A lysine on a loop of methylmalonyl-CoA epimerase from Thermaceae sits amid the site addressed here, which also offers nonpolar side chains, a histidine and an arginine-bearing helix. The binder is an antibody Fv. Every structure and outcome below is a computed prediction, with no affinity measurement behind it.

Target sequence: MRLHHVGIAVEDLEEAKARYLLLGFSPLAEGEVAAQGVRVAMLRGEGETLLELLAPLGPDTPVGRFLERRGPGLHHLAFATGQIEEDLARLKAEGAKLIDEVPRPGFGGHRVAFLHPAFGLGVLWELVEA

Starting binder: VH: QVQLVQSGAEVKKPGSSVKVSCKASGGTSSSIDASWVRQAPGQGLEWMGSIDTEYDARNYAQKFQGRVTITADESTSTAYMELSSLRSEDTAVYYCARNYQLRYDHWGQGTLVTVSS VL: DIQMTQSPSSVSASVGDRVTITCRASQGIANALNWYQQKPGKAPKLLIYAASSLQSGVPSRFSGSGSGTDFTLTISSLQPEDFATYYCQQQIYLDTFGQGTKVEIK

This is the structural model for those sequences.
Amino acid sequence: MRLHHVGIAVEDLEEAKARYLLLGFSPLAEGEVAAQGVRVAMLRGEGETLLELLAPLGPDTPVGRFLERRGPGLHHLAFATGQIEEDLARLKAEGAKLIDEVPRPGFGGHRVAFLHPAFGLGVLWELVEA
Amino acid sequence: QVQLVQSGAEVKKPGSSVKVSCKASGGTSSSIDASWVRQAPGQGLEWMGSIDTEYDARNYAQKFQGRVTITADESTSTAYMELSSLRSEDTAVYYCARNYQLRYDHWGQGTLVTVSS
Amino acid sequence: DIQMTQSPSSVSASVGDRVTITCRASQGIANALNWYQQKPGKAPKLLIYAASSLQSGVPSRFSGSGSGTDFTLTISSLQPEDFATYYCQQQIYLDTFGQGTKVEIK
């Protein structure tokens, strides 16, 4: 799998976008993922790996709870796969701890599944069907 | 000082269900990330499953898949484990444990569940 | 599931003895290996986490080592309160415990 994006939890999406512009990143796409309760901005730099800025749509959302507990910062690593169901089934059979047992909708119509950060050695891992 | 207090001992008939509670107190968090570990008489420790309330994630040992349900009530800092279709082999002490940074640093006192006809 | 294999299953020892217990994981678990002590009728107690880190309040005669698949718990000088059953455990995969090692008085 290749590293698709680094997810970053932020309180103010527009402020965060402006900050990363100073590093030469530019907006690629933006929108809401209602099922996850977030507004997402995908930023592009010079490399293949993207930055995904995540702002919560409300305090009682996964990213809202993350911000309350941990503050803004690195949220997850996302790995691209062309076969998300097969990879998820394989990881589950190997005894991986899951957040999502089945893929669910993510940003841009891509299906996603999160692994529990215990399996990622403290890092939240996301599979992205791309 | 975190303390985990479990519900009292139970005697159950085969085919019934049991629900054990685990209340956390003395912590700084309102949520309870509980794991459930049982021990049959004279046997070792056997993990049943865990809940992670941050991610609303539940993971169960394959042996218990379909029979165990683990839930939490964040408003009361209480976790629950329900085991259905009880059989005599389910006679054990059931422990809850707080999962903290990949370790069980606090354990409840245990709940004896006896399954007999 | 990840199998955790402990050796020996039991050991007879005297106060003052050095006791070594091994734990082998069926797959690599980095340093994410915990050790617990359990006395009869009591809940388990965390001794060592992350293979070698001593839990607060645990005497320094307990030590842990290893990484990957092979791990060791050592009691440098056995005390009367150390007669118990010891379990290794991992939880980066679906949690598994070793079968236990009973340390008995000789």

Binder residues carry H: (heavy chain) or L: (light chain), numbered sequentially along each chain rather than by an antibody scheme. Unprefixed residues are the target's. Each mutant is made from and compared with the baseline, the best design so far.

The first mutant combines H:S31T and L:I92V. H:S31, in CDR-H1, hydrogen-bonds to helical R69, and L:I92, in CDR-L3, rests against L121. Predicted binding is preserved. Threonine loses the hydrogen bond while valine still reaches L121, suggesting that this bond is dispensable.

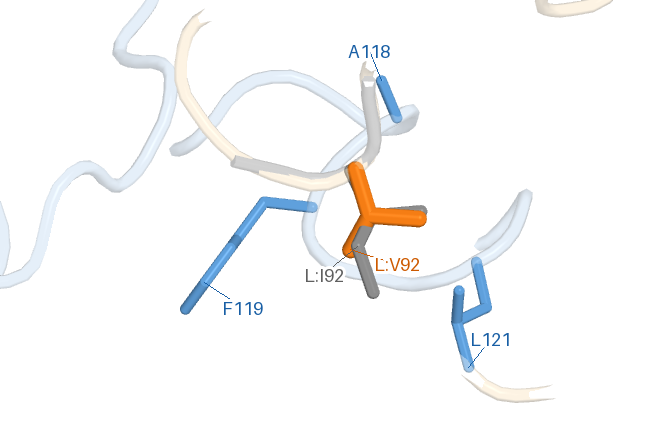
L:I92V near A118, F119 and L121, with the old side chain gray, the new one orange and target residues blue. Only one of the repeated predictions is pictured each time, with dashes for its possible hydrogen bonds; only those that persist from model to model count as bonds in the text.

H:S31T is next paired with L:A32V, replacing a CDR-L1 alanine that has no steady contact. The prediction shows essentially no change from the baseline. Threonine only grazes R69, and valine only grazes L121, probably burying too little surface to matter.

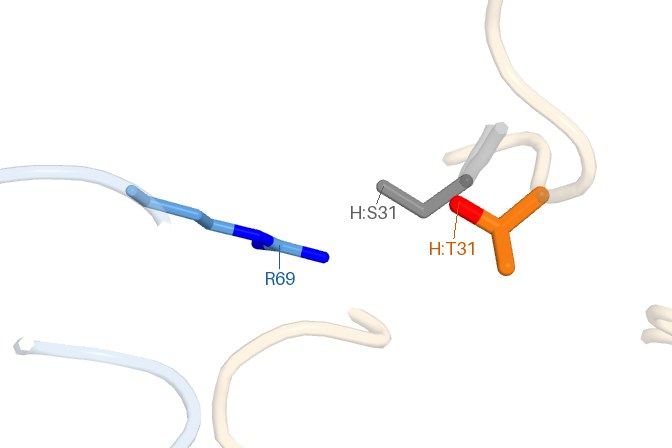
H:S31T beside R69.

H:N59E comes with H:L102Y. H:N59, in CDR-H2, lies against K97 and hydrogen-bonds to the L98 backbone, while H:L102, in CDR-H3, touches A118. The model says the pair greatly weakens the interface, and it cannot place the binder reliably. Glutamate cannot donate a hydrogen bond to a backbone carbonyl, and tyrosine may crowd A118, but either explanation is conjecture.

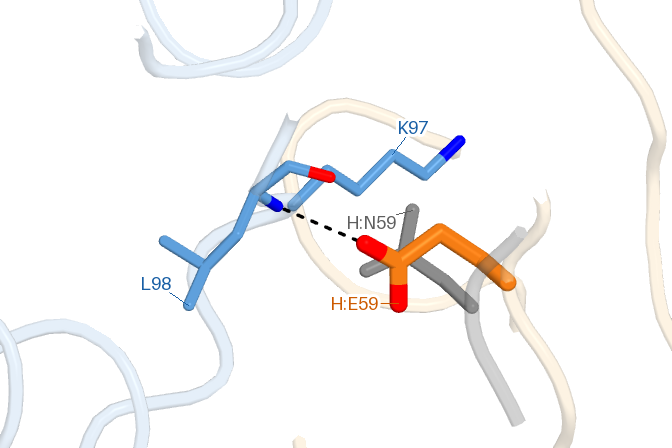
H:N59E with K97 and L98.

The same asparagine and leucine, beside K97 and A118, now undergo H:N59W and H:L102D. Predicted binding moves upward, and both enter the baseline. Tryptophan keeps the K97 contact and L98 bond and adds H116, while aspartate merely brushes A118. H:Y55 also gains H116, though H:A57 leaves I99. An indole offers both a hydrogen-bond donor and a broad face, which may help, but neither replacement is tested alone.

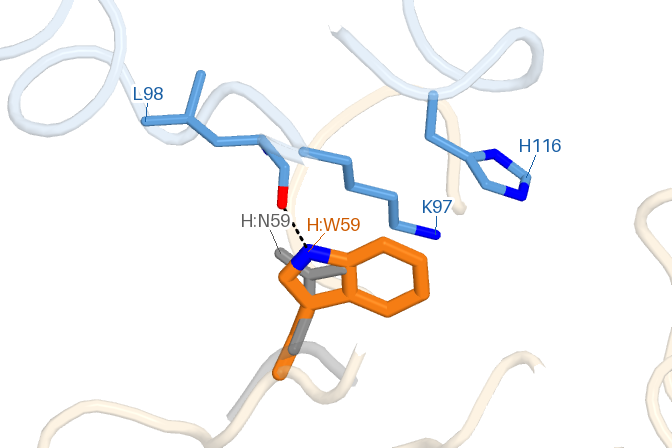
H:N59W with K97, L98 and H116.

L:Y93R and L:D95N alter CDR-L3, where the tyrosine covers G95 and F119 and the aspartate forms a salt bridge with K97. Together they sharply reduce predicted binding. Arginine keeps only G95, the salt bridge disappears, and L:I92 loses F119 and L121, although H:A57 regains I99. Giving up both aromatic packing and charge pairing plausibly loosens this loop.

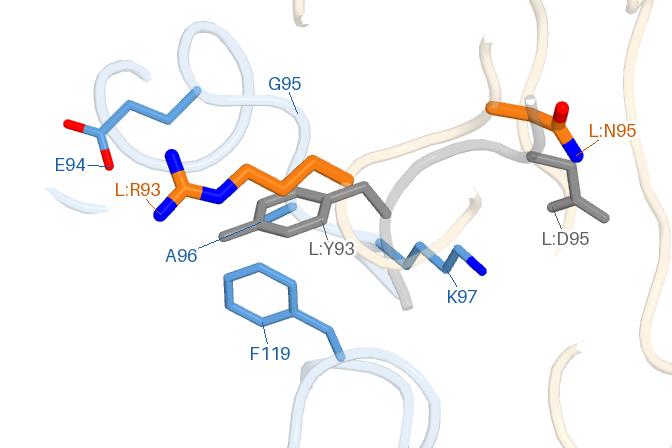
L:Y93R and L:D95N near G95, K97 and F119.

H:D52Y and L:I92W replace the CDR-H2 aspartate that hydrogen-bonds to H116 and the isoleucine lying against F119 and L121. Predicted affinity is severely compromised, and no dependable pose emerges. Either large ring might overfill a space suited to a smaller side chain.

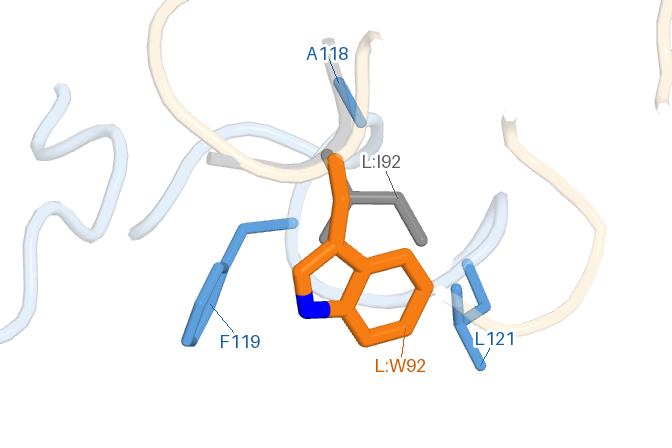
L:I92W laid onto the baseline's pose, with A118, F119 and L121.

H:Q101E changes a CDR-H3 residue without steady contacts, and L:I92L reshapes the side chain against F119 and L121. Predicted binding is improved, and both are carried forward. Leucine touches the same residues and glutamate holds none, so the contacts do not explain the gain. A better fit for leucine's branching is one possibility.

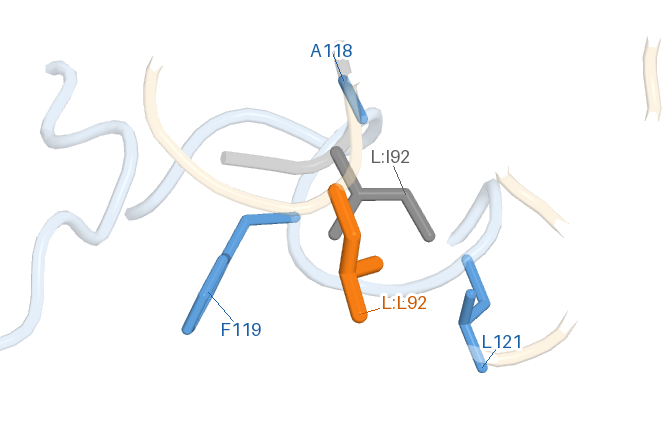
L:I92L with A118, F119 and L121.

H:E54Y accompanies L:A32V. The CDR-H2 glutamate leans on R69 and forms salt bridges with R69 and R70, while the alanine has no steady partner. The model rates this mutant about level with the baseline. Tyrosine skims P62, R65, F66 and R69, valine skims L121, and H:Y55 loses L124. The salt bridges appear replaceable, perhaps because exposed ion pairs compete with water.

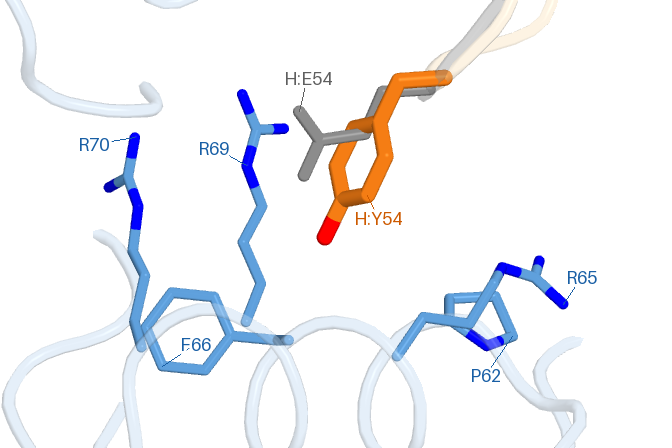
H:E54Y among P62, R65, F66, R69 and R70.

The next mutant carries H:D52N, H:E54Q, H:W59R and L:Q91I. The old residues engage, respectively, H116; R69 and R70; K97, L98 and H116; and K97 through the binder's backbone. The model says the interface is much weaker and finds no trustworthy arrangement. Removing two negative charges and adding arginine near K97 may be unfavorable beside these basic residues.

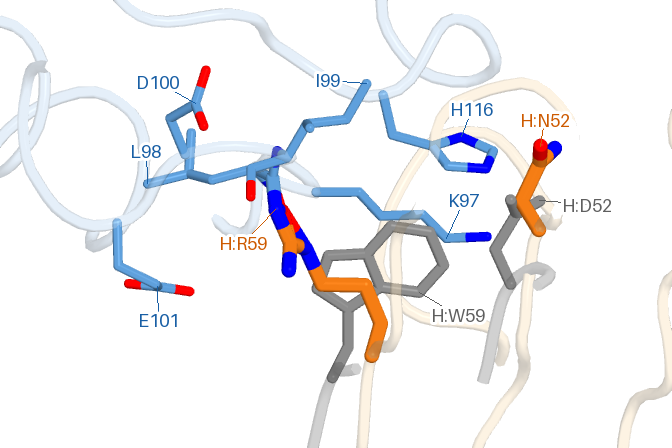
H:W59R and H:D52N near K97, L98, I99 and H116.

H:D52S and H:Y55W replace the aspartate bonded to H116 and the CDR-H2 tyrosine nestled against I99, H116, P117 and L124. Predicted binding heads steeply downward. Serine makes no lasting contact, tryptophan keeps all but H116, and L:Q91 loses its backbone bond to K97. Letting go of the histidine from both positions is a likely cause.

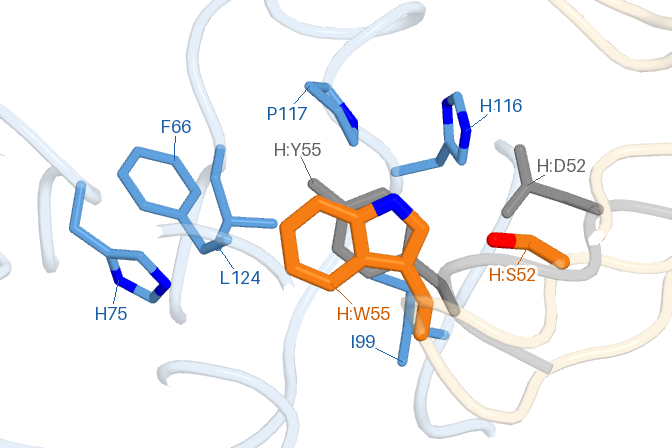
H:Y55W and H:D52S near I99, H116, P117 and L124.

H:D52A and L:Y93N replace H116's hydrogen-bond partner and the ring over G95 and F119. In this binder, they greatly reduce predicted binding, leaving its placement uncertain. Alanine's side chain cannot hydrogen-bond and asparagine offers little nonpolar surface, so both chains may lose a foothold.

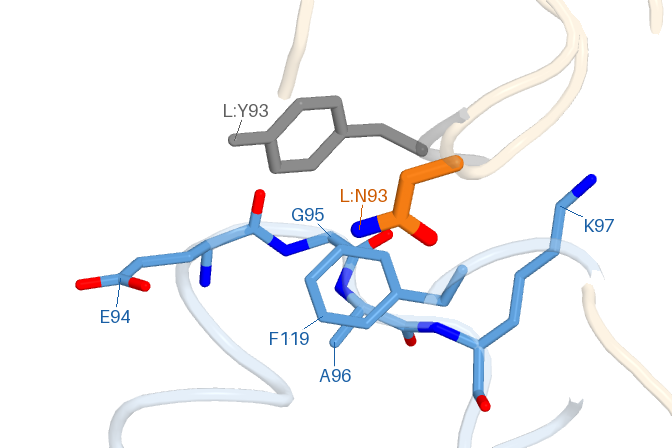
L:Y93N laid onto the baseline's pose, near G95, K97 and F119.

H:A34M, H:E54Y, H:W59N and L:A30V come together. H:A34 has no steady contact, H:E54 pairs with R69 and R70, H:W59 touches K97, L98 and H116, and L:A30 grazes L121. Predicted affinity is improved, and all four join the baseline.

Tyrosine now lies along R65 and R69 and hydrogen-bonds to the F66 backbone, while valine settles against L121. Asparagine retains K97 and L98, and methionine stays out of contact. H:S31 regains its R69 bond as H:Y55 loses L124. The added packing may help, but H:E54Y was part of a neutral mutant earlier, so its value may depend on context.

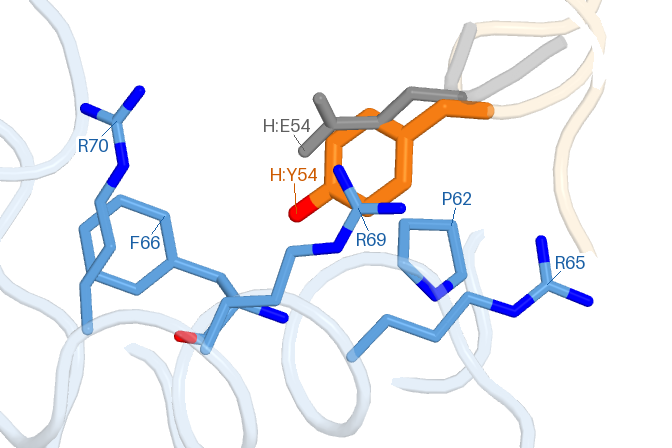
H:E54Y with R65, F66 and R69.

H:Y55I and L:Q91L replace the ring against I99, H116 and P117 and the glutamine whose backbone bonds to K97. Predicted binding is badly impaired. All these contacts persist, so they do not account for the drop. Isoleucine may fill the space less well than a flat ring, though leucine could also be responsible.

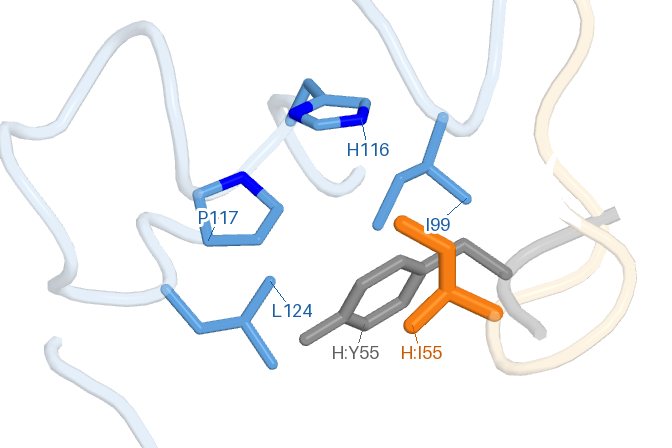
H:Y55I with I99, H116, P117 and L124.

H:R58Q changes a CDR-H2 arginine that brushes L98 and E101, and L:Q91W again replaces the glutamine bonded to K97. The prediction shows no real change from the baseline. H:Q58 brushes the same residues, and tryptophan keeps the bond and adds A118, while L:V30 loses L121. A backbone bond can survive a new side chain, and the packing changes may cancel.

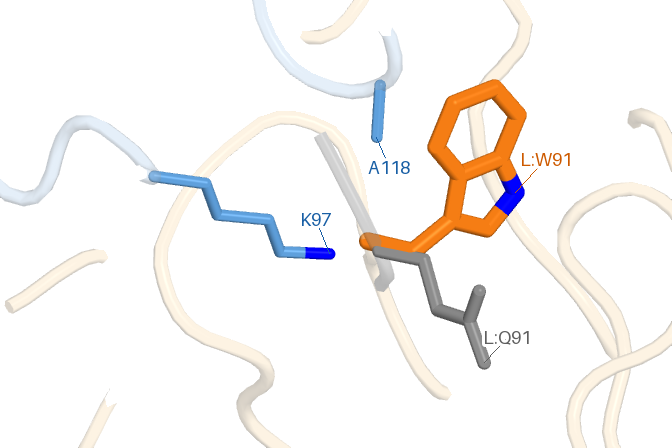
L:Q91W with K97 and A118.

H:S31T, H:Y54E, H:D102L and L:L92I replace, in turn, the serine bonded to R69, the tyrosine along R65, F66 and R69, the aspartate skimming A118, and the leucine against F119 and L121. The model says they weaken the interface. Threonine only grazes R69 and isoleucine loses F119. Glutamate restores the salt bridges, H:L102 meets A118 and L121, and H:Y55 regains L124, but these gains apparently fail to offset the lost contacts.

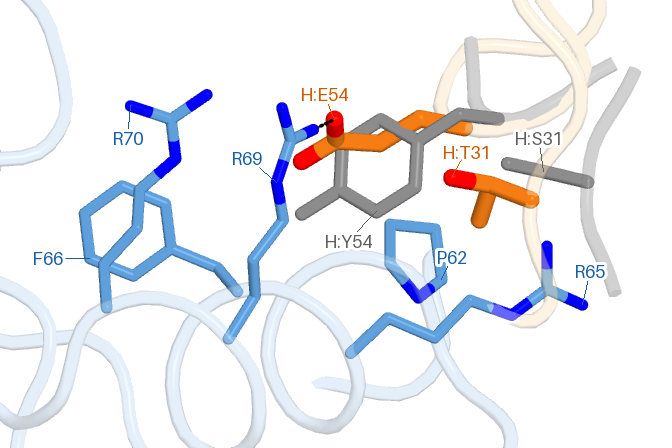
H:Y54E and H:S31T near R65, F66, R69 and R70.

H:Y54E and L:L92V replace that same tyrosine on the helix and leucine against F119 and L121. Predicted binding moves downward. The salt bridges and H:Y55's contact with L124 return, but L:V92 misses F119 and L:V30 loses L121. As in the preceding mutant, the result suggests that tyrosine, leucine or both serve this baseline better.

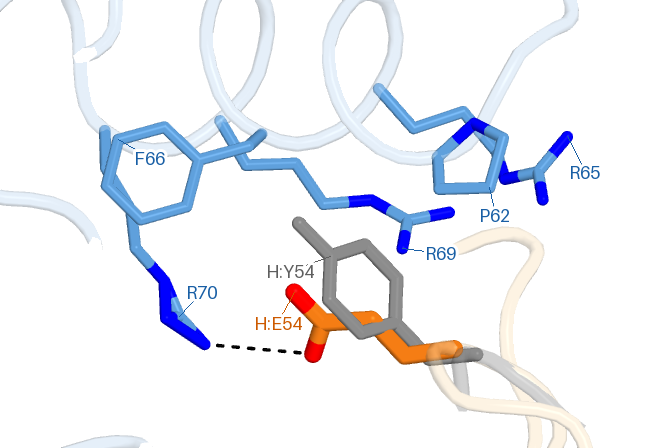
H:Y54E near R65, F66, R69 and R70.

H:S31Y, H:Y54W, L:V30K and L:Y93W replace residues touching, respectively, R69; R65, F66 and R69; L121; and G95 and F119. They sharply reduce predicted binding. H:Y31 only brushes R65, H:W54 keeps only R69, and L:K30 scarcely reaches L121. L:W93 adds E94 and L:L94 gains K97, but L:L92 loses F119 and L121. The larger side chains may disturb the fit on both sides.

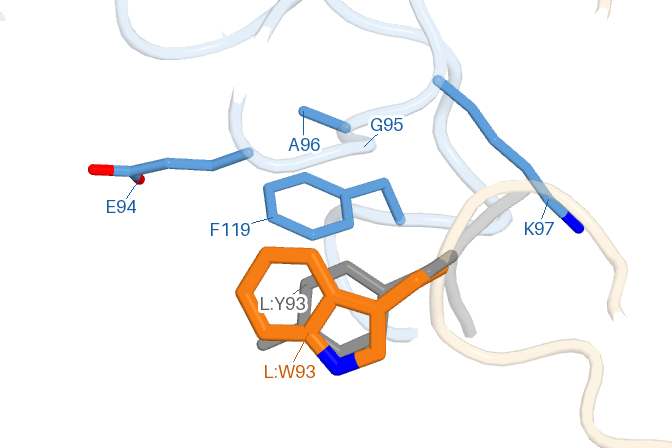
L:Y93W near E94, G95 and F119.

The best design is therefore the twelfth mutant, with a confidently modelled interface and predicted binding far better than the start. It differs from the start by H:A34M, H:E54Y, H:Q101E, H:L102D, L:A30V and L:I92L.

Final binder: VH: QVQLVQSGAEVKKPGSSVKVSCKASGGTSSSIDMSWVRQAPGQGLEWMGSIDTYYDARNYAQKFQGRVTITADESTSTAYMELSSLRSEDTAVYYCARNYEDRYDHWGQGTLVTVSS VL: DIQMTQSPSSVSASVGDRVTITCRASQGIVNALNWYQQKPGKAPKLLIYAASSLQSGVPSRFSGSGSGTDFTLTISSLQPEDFATYYCQQQLYLDTFGQGTKVEIK

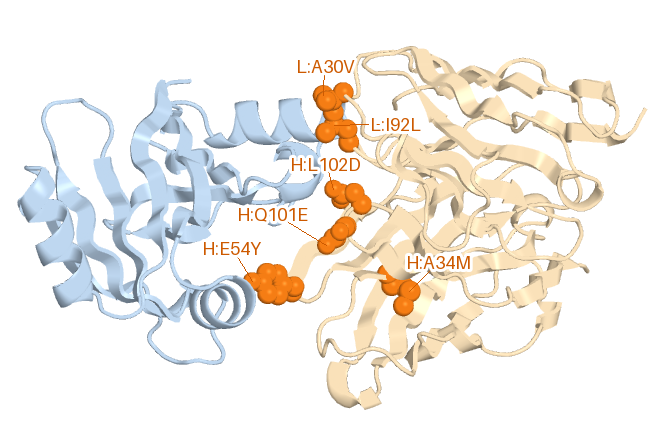
The final complex, with the target pale blue, the binder pale orange and side chains that differ from the start as orange spheres.

The predictions favor an interface carried by CDR-H2 and CDR-L3. They favor H:D52 bonded to H116, H:Y55 against I99 and P117, and L:Y93 over G95 and F119. Every mutant replacing one of these fares far worse, though always with other replacements present. Around K97, they favor the negative charge of L:D95, backbone hydrogen bonds from L:Q91 to K97 and L:L94 to G95, and asparagine or tryptophan at H:59 to bond with the L98 backbone.

At the edges, they favor moderate aliphatic side chains, with L:L92 against F119 and L121 and L:V30 against L121, and a tyrosine at H:54 along the R65–R69 helix. H:S31, H:R58, L:A32 and the L:Q91 side chain allow some latitude. The changes they suggest avoiding are removing the acids beside H116 and K97, putting a charge at H:59, swapping the tyrosines at H:55 and L:93, and adding bulk that displaces the packing on F119 and L121.